Mutating an antibody Fv against an antitoxin SocA-like Panacea domain-containing protein

The target is an antitoxin SocA-like Panacea domain-containing protein from Eubacteriales.

Target sequence: MDIWTVADWFLKREAMDHSKLEGMVYLSYAWFYALHHQALFETPGFEALPTYIAEPRLFEKYKASGHKKLMFQGDVNVGKEMDAFLESVYRIYAPADGEALSSYLRQSAPYQKARARQGDFRIALKDMQAYYERQVQSDD

Starting Fv, with each chain numbered sequentially: VH: EVQLQQSGAELVKAGASVKLSCPASGLTFTYFLMHWVKQRPEQGLEWIGRILPVRGSRKFDPKFQGKATITADTSSNTAYLQLSSLTSEDTAVYYCARSGVTTLEYWGQGTTLTVSS VL: DIQMTQSSSSFSVSLGDRVTITCKATEDLENFLAWYQQKPGSAPRLLISGAEFLATGVPSRFSGSGSGKDYTLSITSLQTEDVATYYCQQNADATLTFGGGTKLEIK

The predicted pose of the binder on its target:
């Protein structure tokens, strides 16, 4: 799936500011990878910015929006099973606004480790995987 | 509407086995974890284990390893709990529940299992 | 093995009270904690996920807080439908563990 389909899926559910959208896309990718060892969309470049996690493609498109709410009114067709997955991510985090969601994410180890590195704020996929996979490890 | 419609009450003799079912309607299993939770009369909740149906991978609380088997059938959207070598300690209500990634969002109504001598 | 302790098994409460229920873990949960409400004869209902995120359809008088090993569920202005047993549950590792439960009883 492409990142734009994921972003539009959330924007169709709720008008939200850029930082909330970024958080939703990040969490969708992180959990899908943790459960299925499969990329939700092509290799992400998530970055630990000073106040939130951003993906460069989404950041470039929406950086000028500030706190304005974004929305999407077109059709989004991801299939029944993917729709249910994205809905489950949305339902967990939807009560938070962009600042609350970003504050929650800043407390996570992948964000903190990325912030600690000099000159490279990319969230390492290995750190993301280790952090989120812990809750879904199996005996077999 | 999403529903976990558990099988009806069971009365089973000690030493036997039982298989409880949790068919889902309006709910897909593909990207979700299916859990089983035990509650003895007037007691708290005990997590038994869970399955990721798409991969068949499972996790159990150590105290239920050897007692419980969890399976799923994605074609019928049904999760199963099998309990072996039943004793009076297995008399309880058994809940199935679905989690997306973190928490048990949807719960079945529970199946009462009574183990008799 | 992460163990979960709810220090009080029951509270006597009055309608309109502010009620606080606590949960303590043996290890840092990194906010991977949920709260459930259970009424007699019914399945548990999710109230809070991620220590602080209110589940869909849960009244705003419920809130969750805490970090590390110590977590709290709060109910402001208690109502009759809030009389139930409340469980915390960790999912910081793949083995889910429930607290022992805290039952609210009307005085």
């Amino acid at each position: 799936m492409d990142i734009w389909t994921v972003a539009d899926w959330f924007l169709k559910r709720e008008a939200m500011d850029h930082s909330k959208l970024e958080g939703m896309v990040y969490l969708s990718y992180a959990w899908f990878y943790a459960l299925h060892h499969q990329a939700l969309f092509e290799t992400p470049g998530f970055e630990a910015l000073p106040t939130y996690i951003a993906e460069p493609r989404l950041f470039e498109k929406y950086k000028a929006s500030g706190h304005k709410k974004l929305m999407f009114q077109g059709d989004v067709n991801v299939g029944k099973e993917m729709d249910a997955f994205l809905e489950s991510v949305y339902r967990i985090y939807a009560p938070a606004d962009g600042e609350a969601l970003s504050s929650y994410l800043r407390q996570s180890a992948p964000y903190q480790k990325a912030r600690a590195r000099q000159g490279d704020f990319r969230i390492a996929l290995k750190d993301m995987q280790a952090y989120y996979e812990r809750q879904v490890q199996s005996d077999d | 509407e999403v529903q976990l419609q558990q099988s009806g009450a069971e009365l089973v003799k000690a030493g036997a086995s039982v298989k409880l079912s949790c068919p889902a309607s309006g709910l897909t299993f593909t990207y979700f974890l299916m859990h089983w939770v035990k509650q003895r009369p007037e007691q708290g909740l005990e997590w038994i284990g869970r399955i990721l149906p798409v991969r068949g991978s499972r996790k159990f609380d150590p105290k239920f390893q050897g007692k419980a088997t969890i399976t799923a059938d994605t074609s019928s959207n049904t999760a199963y709990l099998q309990l072996s070598s039943l004793t009076s300690e297995d008399t309880a209500v058994y809940y199935c529940a679905r989690s997306g990634v973190t928490t048990l969002e949807y719960w079945g109504q529970g199946t009462t299992l009574t183990v008799s001598s | 093995d992460i163990q979960m302790t709810q220090s009080s098994s029951s509270f006597s409460v009055s309608l309109g009270d502010r009620v606080t229920i606590t949960c303590k873990a043996t290890e840092d949960l990194e906010n991977f904690l949920a709260w459930y409400q259970q009424k007699p004869g019914s399945a548990p209902r999710l109230l809070i996920s991620g220590a602080e995120f209110l589940a869909t359809g849960v009244p705003s008088r419920f809130s969750g807080s805490g970090s590390g090993k110590d977590y709290t569920l709060s109910i402001t202005s208690l109502q009759t439908e809030d009389v139930a047993t409340y469980y915390c549950q960790q999912n910081a590792d793949a083995t889910l563990t429930f607290g022992g439960g805290t039952k609210l009883e009307i005085k």

All structures and binding effects described here are computed, not measured.

1. Heavy Arg58Thr with heavy Gly100Ala is predicted to benefit binding. In CDR-H2, Thr58 gives up arginine's salt bridge to target Asp140 but keeps the backbone hydrogen bond with Asp139. In CDR-H3, Ala100 only grazes target Leu35 and Ser88, as glycine did, while heavy Glu105 gains a hydrogen bond to that serine. Alanine may steady the loop, though neither mutation is tested alone. This variant becomes the working design.

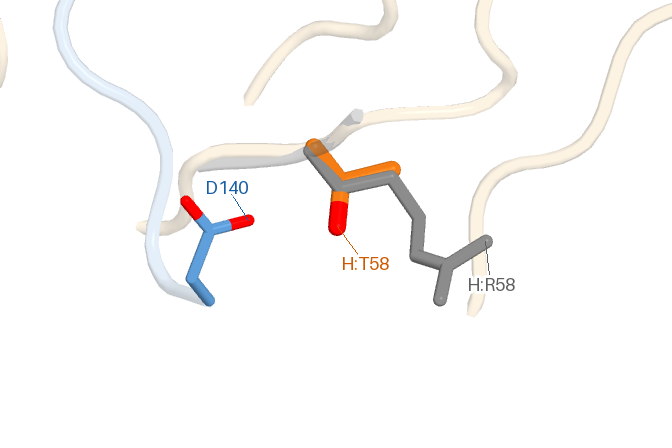
Heavy Arg58Thr near target Asp140, with the old side chain gray, the new one orange and target residues blue, as in all close-ups. Each close-up shows one of several predicted models, with close polar atoms joined by dashes; only those that persist from model to model count as bonds in the text.

2. The predicted affinity conferred by heavy Arg50Tyr and heavy Val101Ala trails that of the working design. Tyr50 still hydrogen-bonds to the backbone of target Val136 and Gln137, but loses arginine's bond to Ser138. Ala101 keeps target Trp31 and no longer reaches Ile92. Either a thinner polar network or reduced hydrophobic contact could explain the decline, and both mutations are dropped.

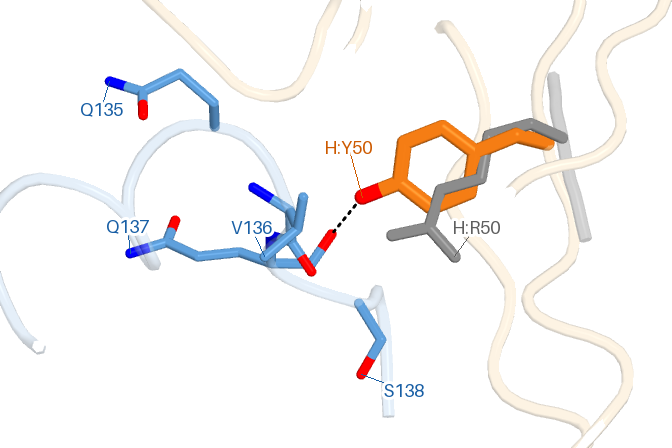
Heavy Arg50Tyr beside target Gln135, Val136, Gln137 and Ser138.

3. Modelling places heavy Ser57Asp with light Phe53Leu below the working design. Asp57 lies against target Ser138 without the hydrogen bond serine made. In CDR-L2, Leu53 still meets target Tyr93 and Tyr104 but misses Ala96, suggesting that a broad ring covers this patch better. New contacts from light Glu30 and Glu52 do not rescue the pair.

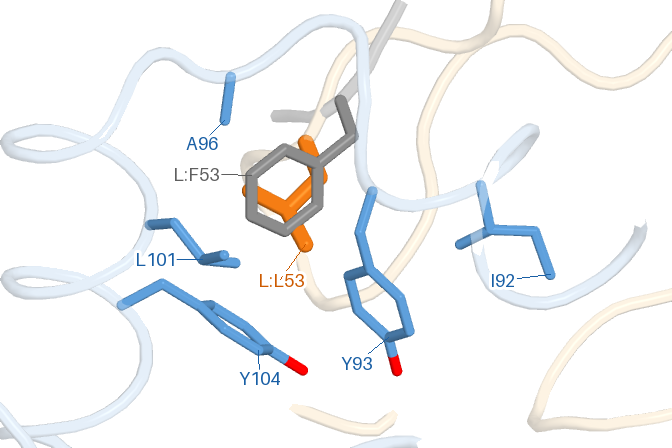
Light Phe53Leu among target Tyr93, Ala96 and Tyr104.

4. In terms of predicted binding, light Leu54Ile with light Asp93Ala is neither a clear gain nor a clear loss. Before and after, light position 54 only brushes target Pro95, and light position 93 skims target Arg134 and Gln135. The aspartate had no salt bridge to lose, which may be why removing its charge is tolerated. The working design stands.

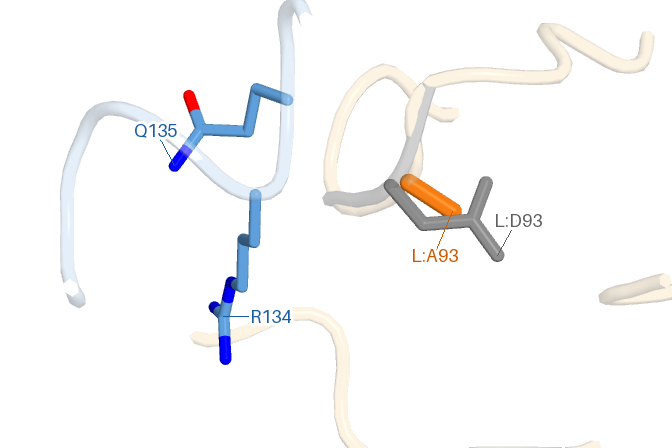
Light Asp93Ala near target Arg134 and Gln135.

5. In the variant with heavy Arg55Met and light Gly50Asp, predicted recognition of the target is far poorer. The complex cannot be modelled reliably, so any explanation rests on the earlier structure. Methionine cannot reproduce the hydrogen bond from heavy Arg55 to target His37, and aspartate adds bulk and charge where glycine lay close to target Tyr104. Neither is kept.

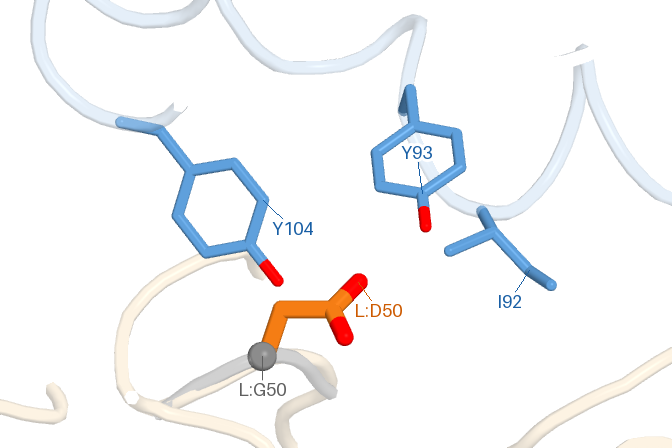
Light Gly50Asp, laid onto the earlier design's pose, with target Ile92, Tyr93 and Tyr104.

6. Applied to the working design, heavy Thr28Ser and heavy Phe32Tyr are predicted to disfavor binding. In CDR-H1, Ser28 trades packing against target Lys80 and Glu81 for a hydrogen bond to Glu81. Tyr32 bonds to the backbone of target Ala84 but leaves Ser88. Heavy Glu105 and Tyr106 also lose their bonds to target Ser88 and Arg91. The new hydrogen bonds apparently do not repay these losses, and the variant is set aside.

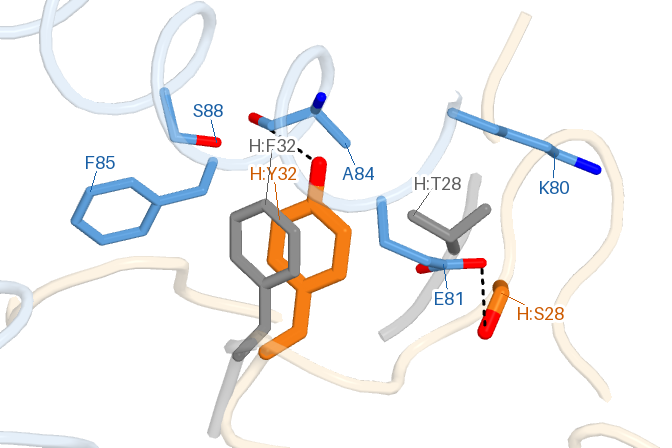
Heavy Phe32Tyr and Thr28Ser along target Lys80, Glu81, Ala84 and Ser88.

7. For binding to the target, heavy Thr58Ser with light Glu27Leu is computed to matter little. Ser58 keeps the bond with target Asp139, as arginine and threonine did, because it runs between backbones. Light Glu27 was only at the fringe of target Arg134, and leucine makes no lasting contact. The working design is unchanged.

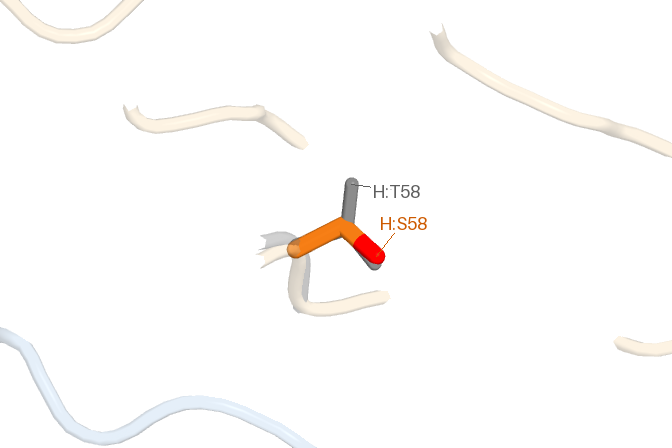
Heavy Thr58Ser, with no target residue close enough to be drawn.

8. The expected affinity with heavy Ala100Leu and light Ala94Ile falls far short of the working design's. Leu100 presses against target Leu35, Phe85, Ser88 and Val89, while light Ile94 repeats alanine's contacts with target Arg134 and Gln137. However, heavy Arg50, Arg55 and Thr58 lose hydrogen bonds to target Ser138, His37 and Asp139, respectively. The added bulk may shift the Fv enough to loosen CDR-H2. Both alanines stay.

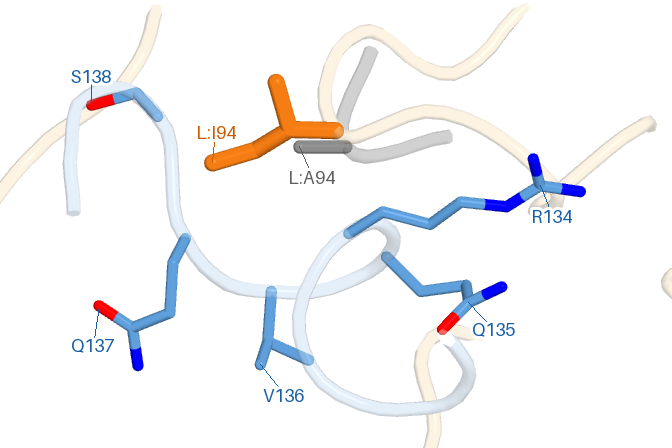
Light Ala94Ile beside target Arg134 and Gln137.

9. Modelling puts heavy Thr28Ser with heavy Arg55Ile far below the working design. No dependable binding arrangement emerges. Isoleucine, like methionine, cannot supply arginine's hydrogen bond to target His37. Since Thr28Ser still allowed a modelled complex in variant 6, suspicion falls mainly on losing heavy Arg55. The pair is discarded.

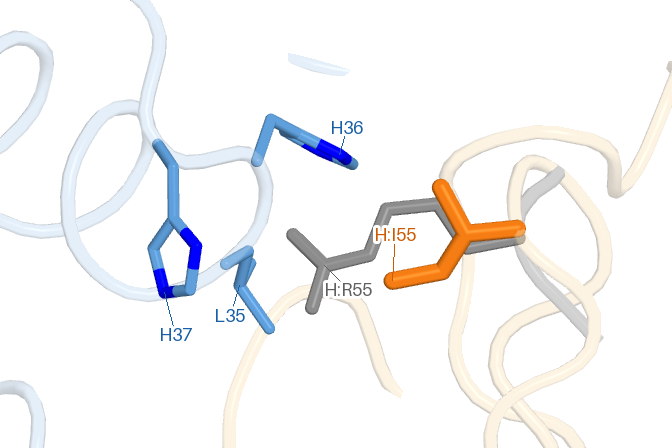
Heavy Arg55Ile, laid onto the earlier design's pose, near target Leu35, His36 and His37.

10. In terms of predicted binding, heavy Leu33Val with heavy Arg50Ser is a large step backward. The shorter Val33 hardly reaches target Leu35, and Ser50 loses all of arginine's bonds to target Val136, Gln137 and Ser138. Neighboring heavy Ser57, Thr58 and Lys59 also lose polar links to target Ser138 and Asp139. The long arginine may help hold this target loop against CDR-H2. Neither mutation is retained.

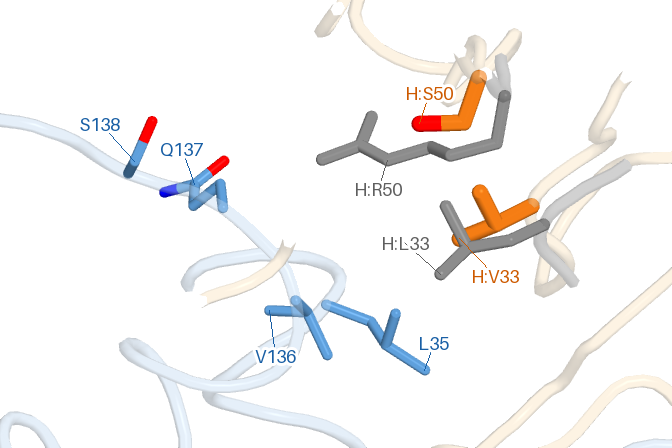
Heavy Arg50Ser and Leu33Val with target Leu35, Val136, Gln137 and Ser138.

11. With heavy Leu33Asn and light Phe53Met, modelled recognition of the target is much poorer. Polar Asn33 keeps little of leucine's contact with target Leu35, and nearby heavy Tyr31 comes away from target Met82 and Phe85. Light Met53, like leucine before it, keeps target Tyr93 and Tyr104 but misses Ala96. Hydrophobic coverage shrinks on both chains, a plausible cause, and the variant is dropped.

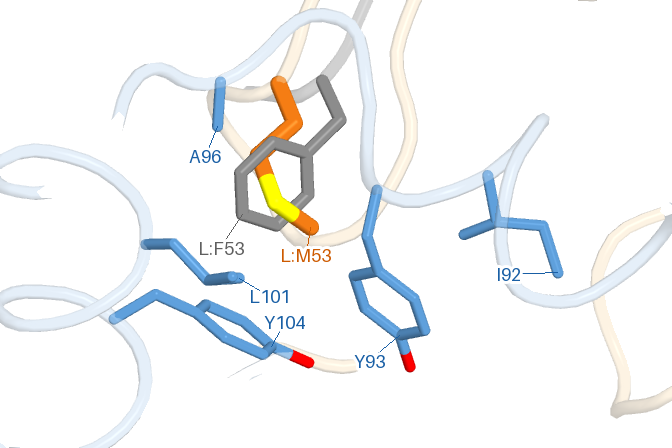
Light Phe53Met among target Tyr93, Ala96 and Tyr104.

12. Applied to the working design, heavy Tyr31Arg and light Phe32Trp are expected to disfavor binding. Heavy Arg31 forms a salt bridge with target Glu81 but abandons the ring's contacts with target Phe32, Met82 and Phe85. Light Trp32 keeps target Trp31, Tyr131 and Gln135 and adds Tyr132. The vacated hydrophobic patch is the likelier culprit, since an exposed salt bridge often repays little. Neither mutation is carried forward.

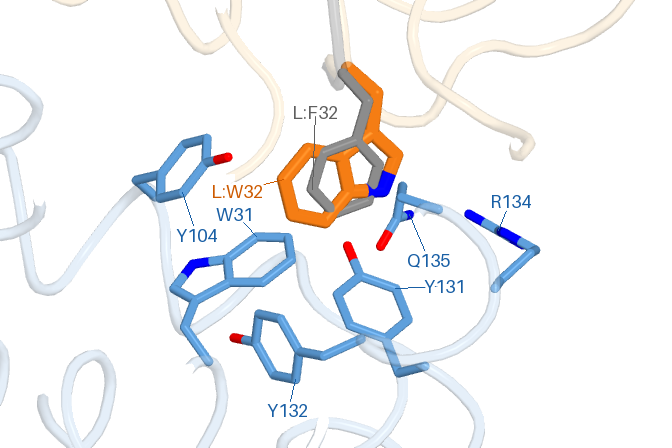
Light Phe32Trp beside target Trp31, Tyr131, Tyr132 and Gln135.

13. For binding to the target, heavy Ala100Phe with heavy Thr102Leu is predicted to be harmful. Phe100 spreads across target Trp31, Leu35, Phe85, Ser88, Val89 and Ile92. Leu102 meets Trp31, whereas threonine skimmed target Gln135. Yet, as with Leu100, heavy Arg50 and Arg55 lose their bonds to target Ser138 and His37, again suggesting that bulk here disturbs contacts elsewhere. The working design stays.

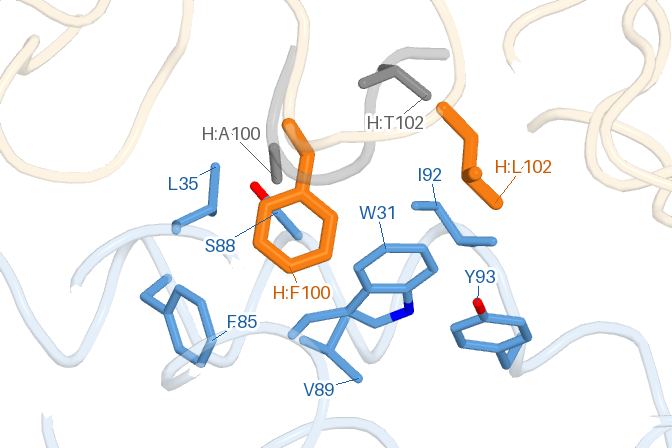
Heavy Ala100Phe and Thr102Leu against target Trp31, Leu35, Phe85, Val89 and Ile92.

14. The computed affinity conferred by heavy Leu33Tyr and light Asn91Glu lags far behind that of the working design. Tyr33 still contacts target Leu35, and in CDR-L3 the backbone of Glu91 gains a bond to target Gln135, which asparagine only brushed. The heavy arginines again lose their bonds to target Ser138 and His37. An oversized ring or the new charge could be responsible, and both are rejected.

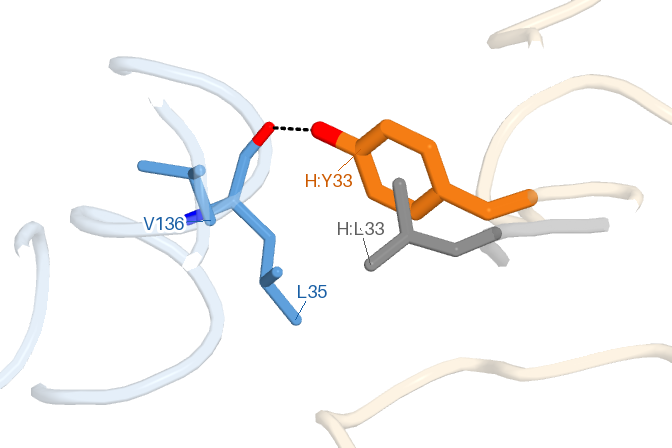
Heavy Leu33Tyr near target Leu35 and Val136.

15. Modelling places light Asn31His with light Ala55Leu above the working design. In CDR-L1, His31 keeps asparagine's hydrogen bond to target Gln107 and adds packing against Gln107 and Tyr104. Leu55 just reaches target Arg91 and Pro95, where alanine had no steady contact. Heavy Ala100 gains target Phe85, although heavy Thr30 loses a bond to target Glu81. Extending the interface at its edge probably helps, and this becomes the working design.

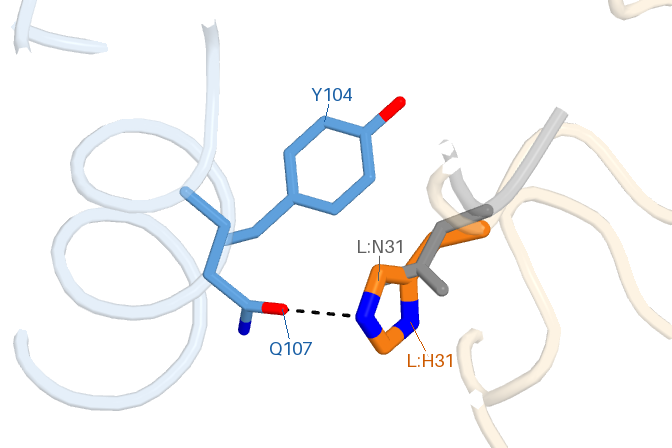
Light Asn31His beside target Tyr104 and Gln107.

16. In terms of predicted binding, heavy Thr30Lys with heavy Thr102Tyr is roughly level with the working design. Lys30 rests against target Glu81 as threonine did, without forming a salt bridge. Tyr102 keeps target Gln135 and adds Trp31, while heavy Arg50 exchanges bonds to target Ser138 and the Val136 backbone for one to the Gln135 backbone. Gains and losses may cancel, and both threonines remain.

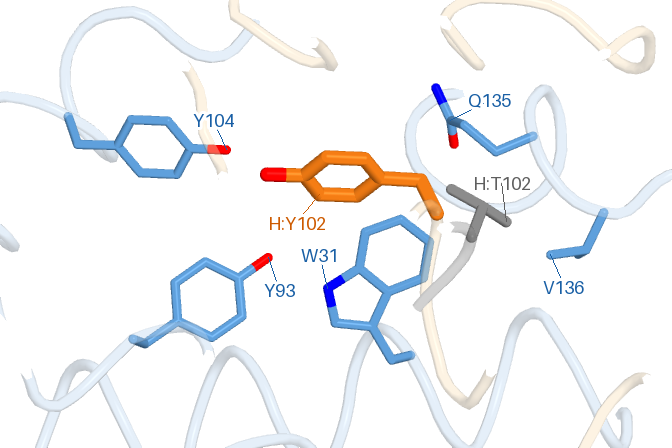
Heavy Thr102Tyr near target Trp31 and Gln135.

17. In the variant with heavy Val101Phe and heavy Thr103Val, predicted recognition of the target is better. Phe101 keeps target Trp31 and Ile92 and extends to Val89 and Tyr93. Val103, with a methyl in place of threonine's hydroxyl, settles against Ile92, previously only grazed. Both suit this hydrophobic helical surface, and the CDR-H2 hydrogen bonds survive, which plausibly explains the gain. Both mutations are kept.

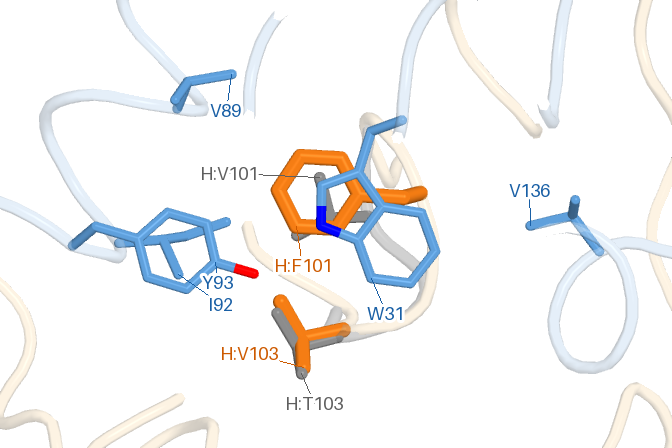
Heavy Val101Phe and Thr103Val against target Trp31, Val89, Ile92 and Tyr93.

Variant 17 is the best design overall, with a confidently modelled interface and predicted binding far better than the starting Fv's. It carries heavy Arg58Thr, Gly100Ala, Val101Phe and Thr103Val, and light Asn31His and Ala55Leu.

Final sequence: VH: EVQLQQSGAELVKAGASVKLSCPASGLTFTYFLMHWVKQRPEQGLEWIGRILPVRGSTKFDPKFQGKATITADTSSNTAYLQLSSLTSEDTAVYYCARSAFTVLEYWGQGTTLTVSS VL: DIQMTQSSSSFSVSLGDRVTITCKATEDLEHFLAWYQQKPGSAPRLLISGAEFLLTGVPSRFSGSGSGKDYTLSITSLQTEDVATYYCQQNADATLTFGGGTKLEIK

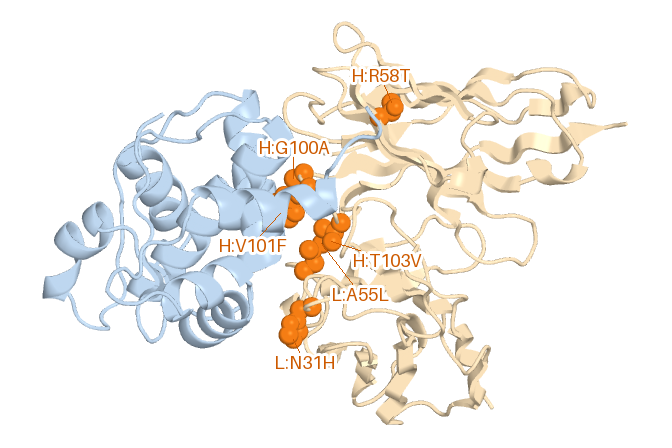
The whole final complex, with the target pale blue, the binder pale orange and side chains that differ from the start as orange spheres.

What does this target want from a binder? Because mutations come in pairs, preferences at single positions are inferences. The predictions favor hydrophobic coverage of its helices: an aromatic ring at heavy 101 and valine at heavy 103 around target Trp31, Val89, Ile92 and Tyr93, tyrosine at heavy 31 against target Phe32, Met82 and Phe85, and leucine at heavy 33 against target Leu35. On the light chain, they favor phenylalanine at 53 across target Tyr93, Ala96 and Tyr104, histidine at 31 beside target Tyr104, and leucine at 55, which ends up against target Arg91 and Ile92.

The target's loops call for polar partners. The predictions favor keeping heavy Arg55 for target His37, and heavy Arg50, Ser57 and Lys59 for the stretch from target Val136 to Asp139. Heavy 58 can be small, since it bonds through its backbone, while light 27, 54 and 93 appear tolerant.

The predictions argue against bulk at heavy 100, replacing heavy Leu33 or either of those arginines, and trading aromatic packing for a salt bridge or hydrogen bond. Added contact is favored mainly when the existing polar network stays in place.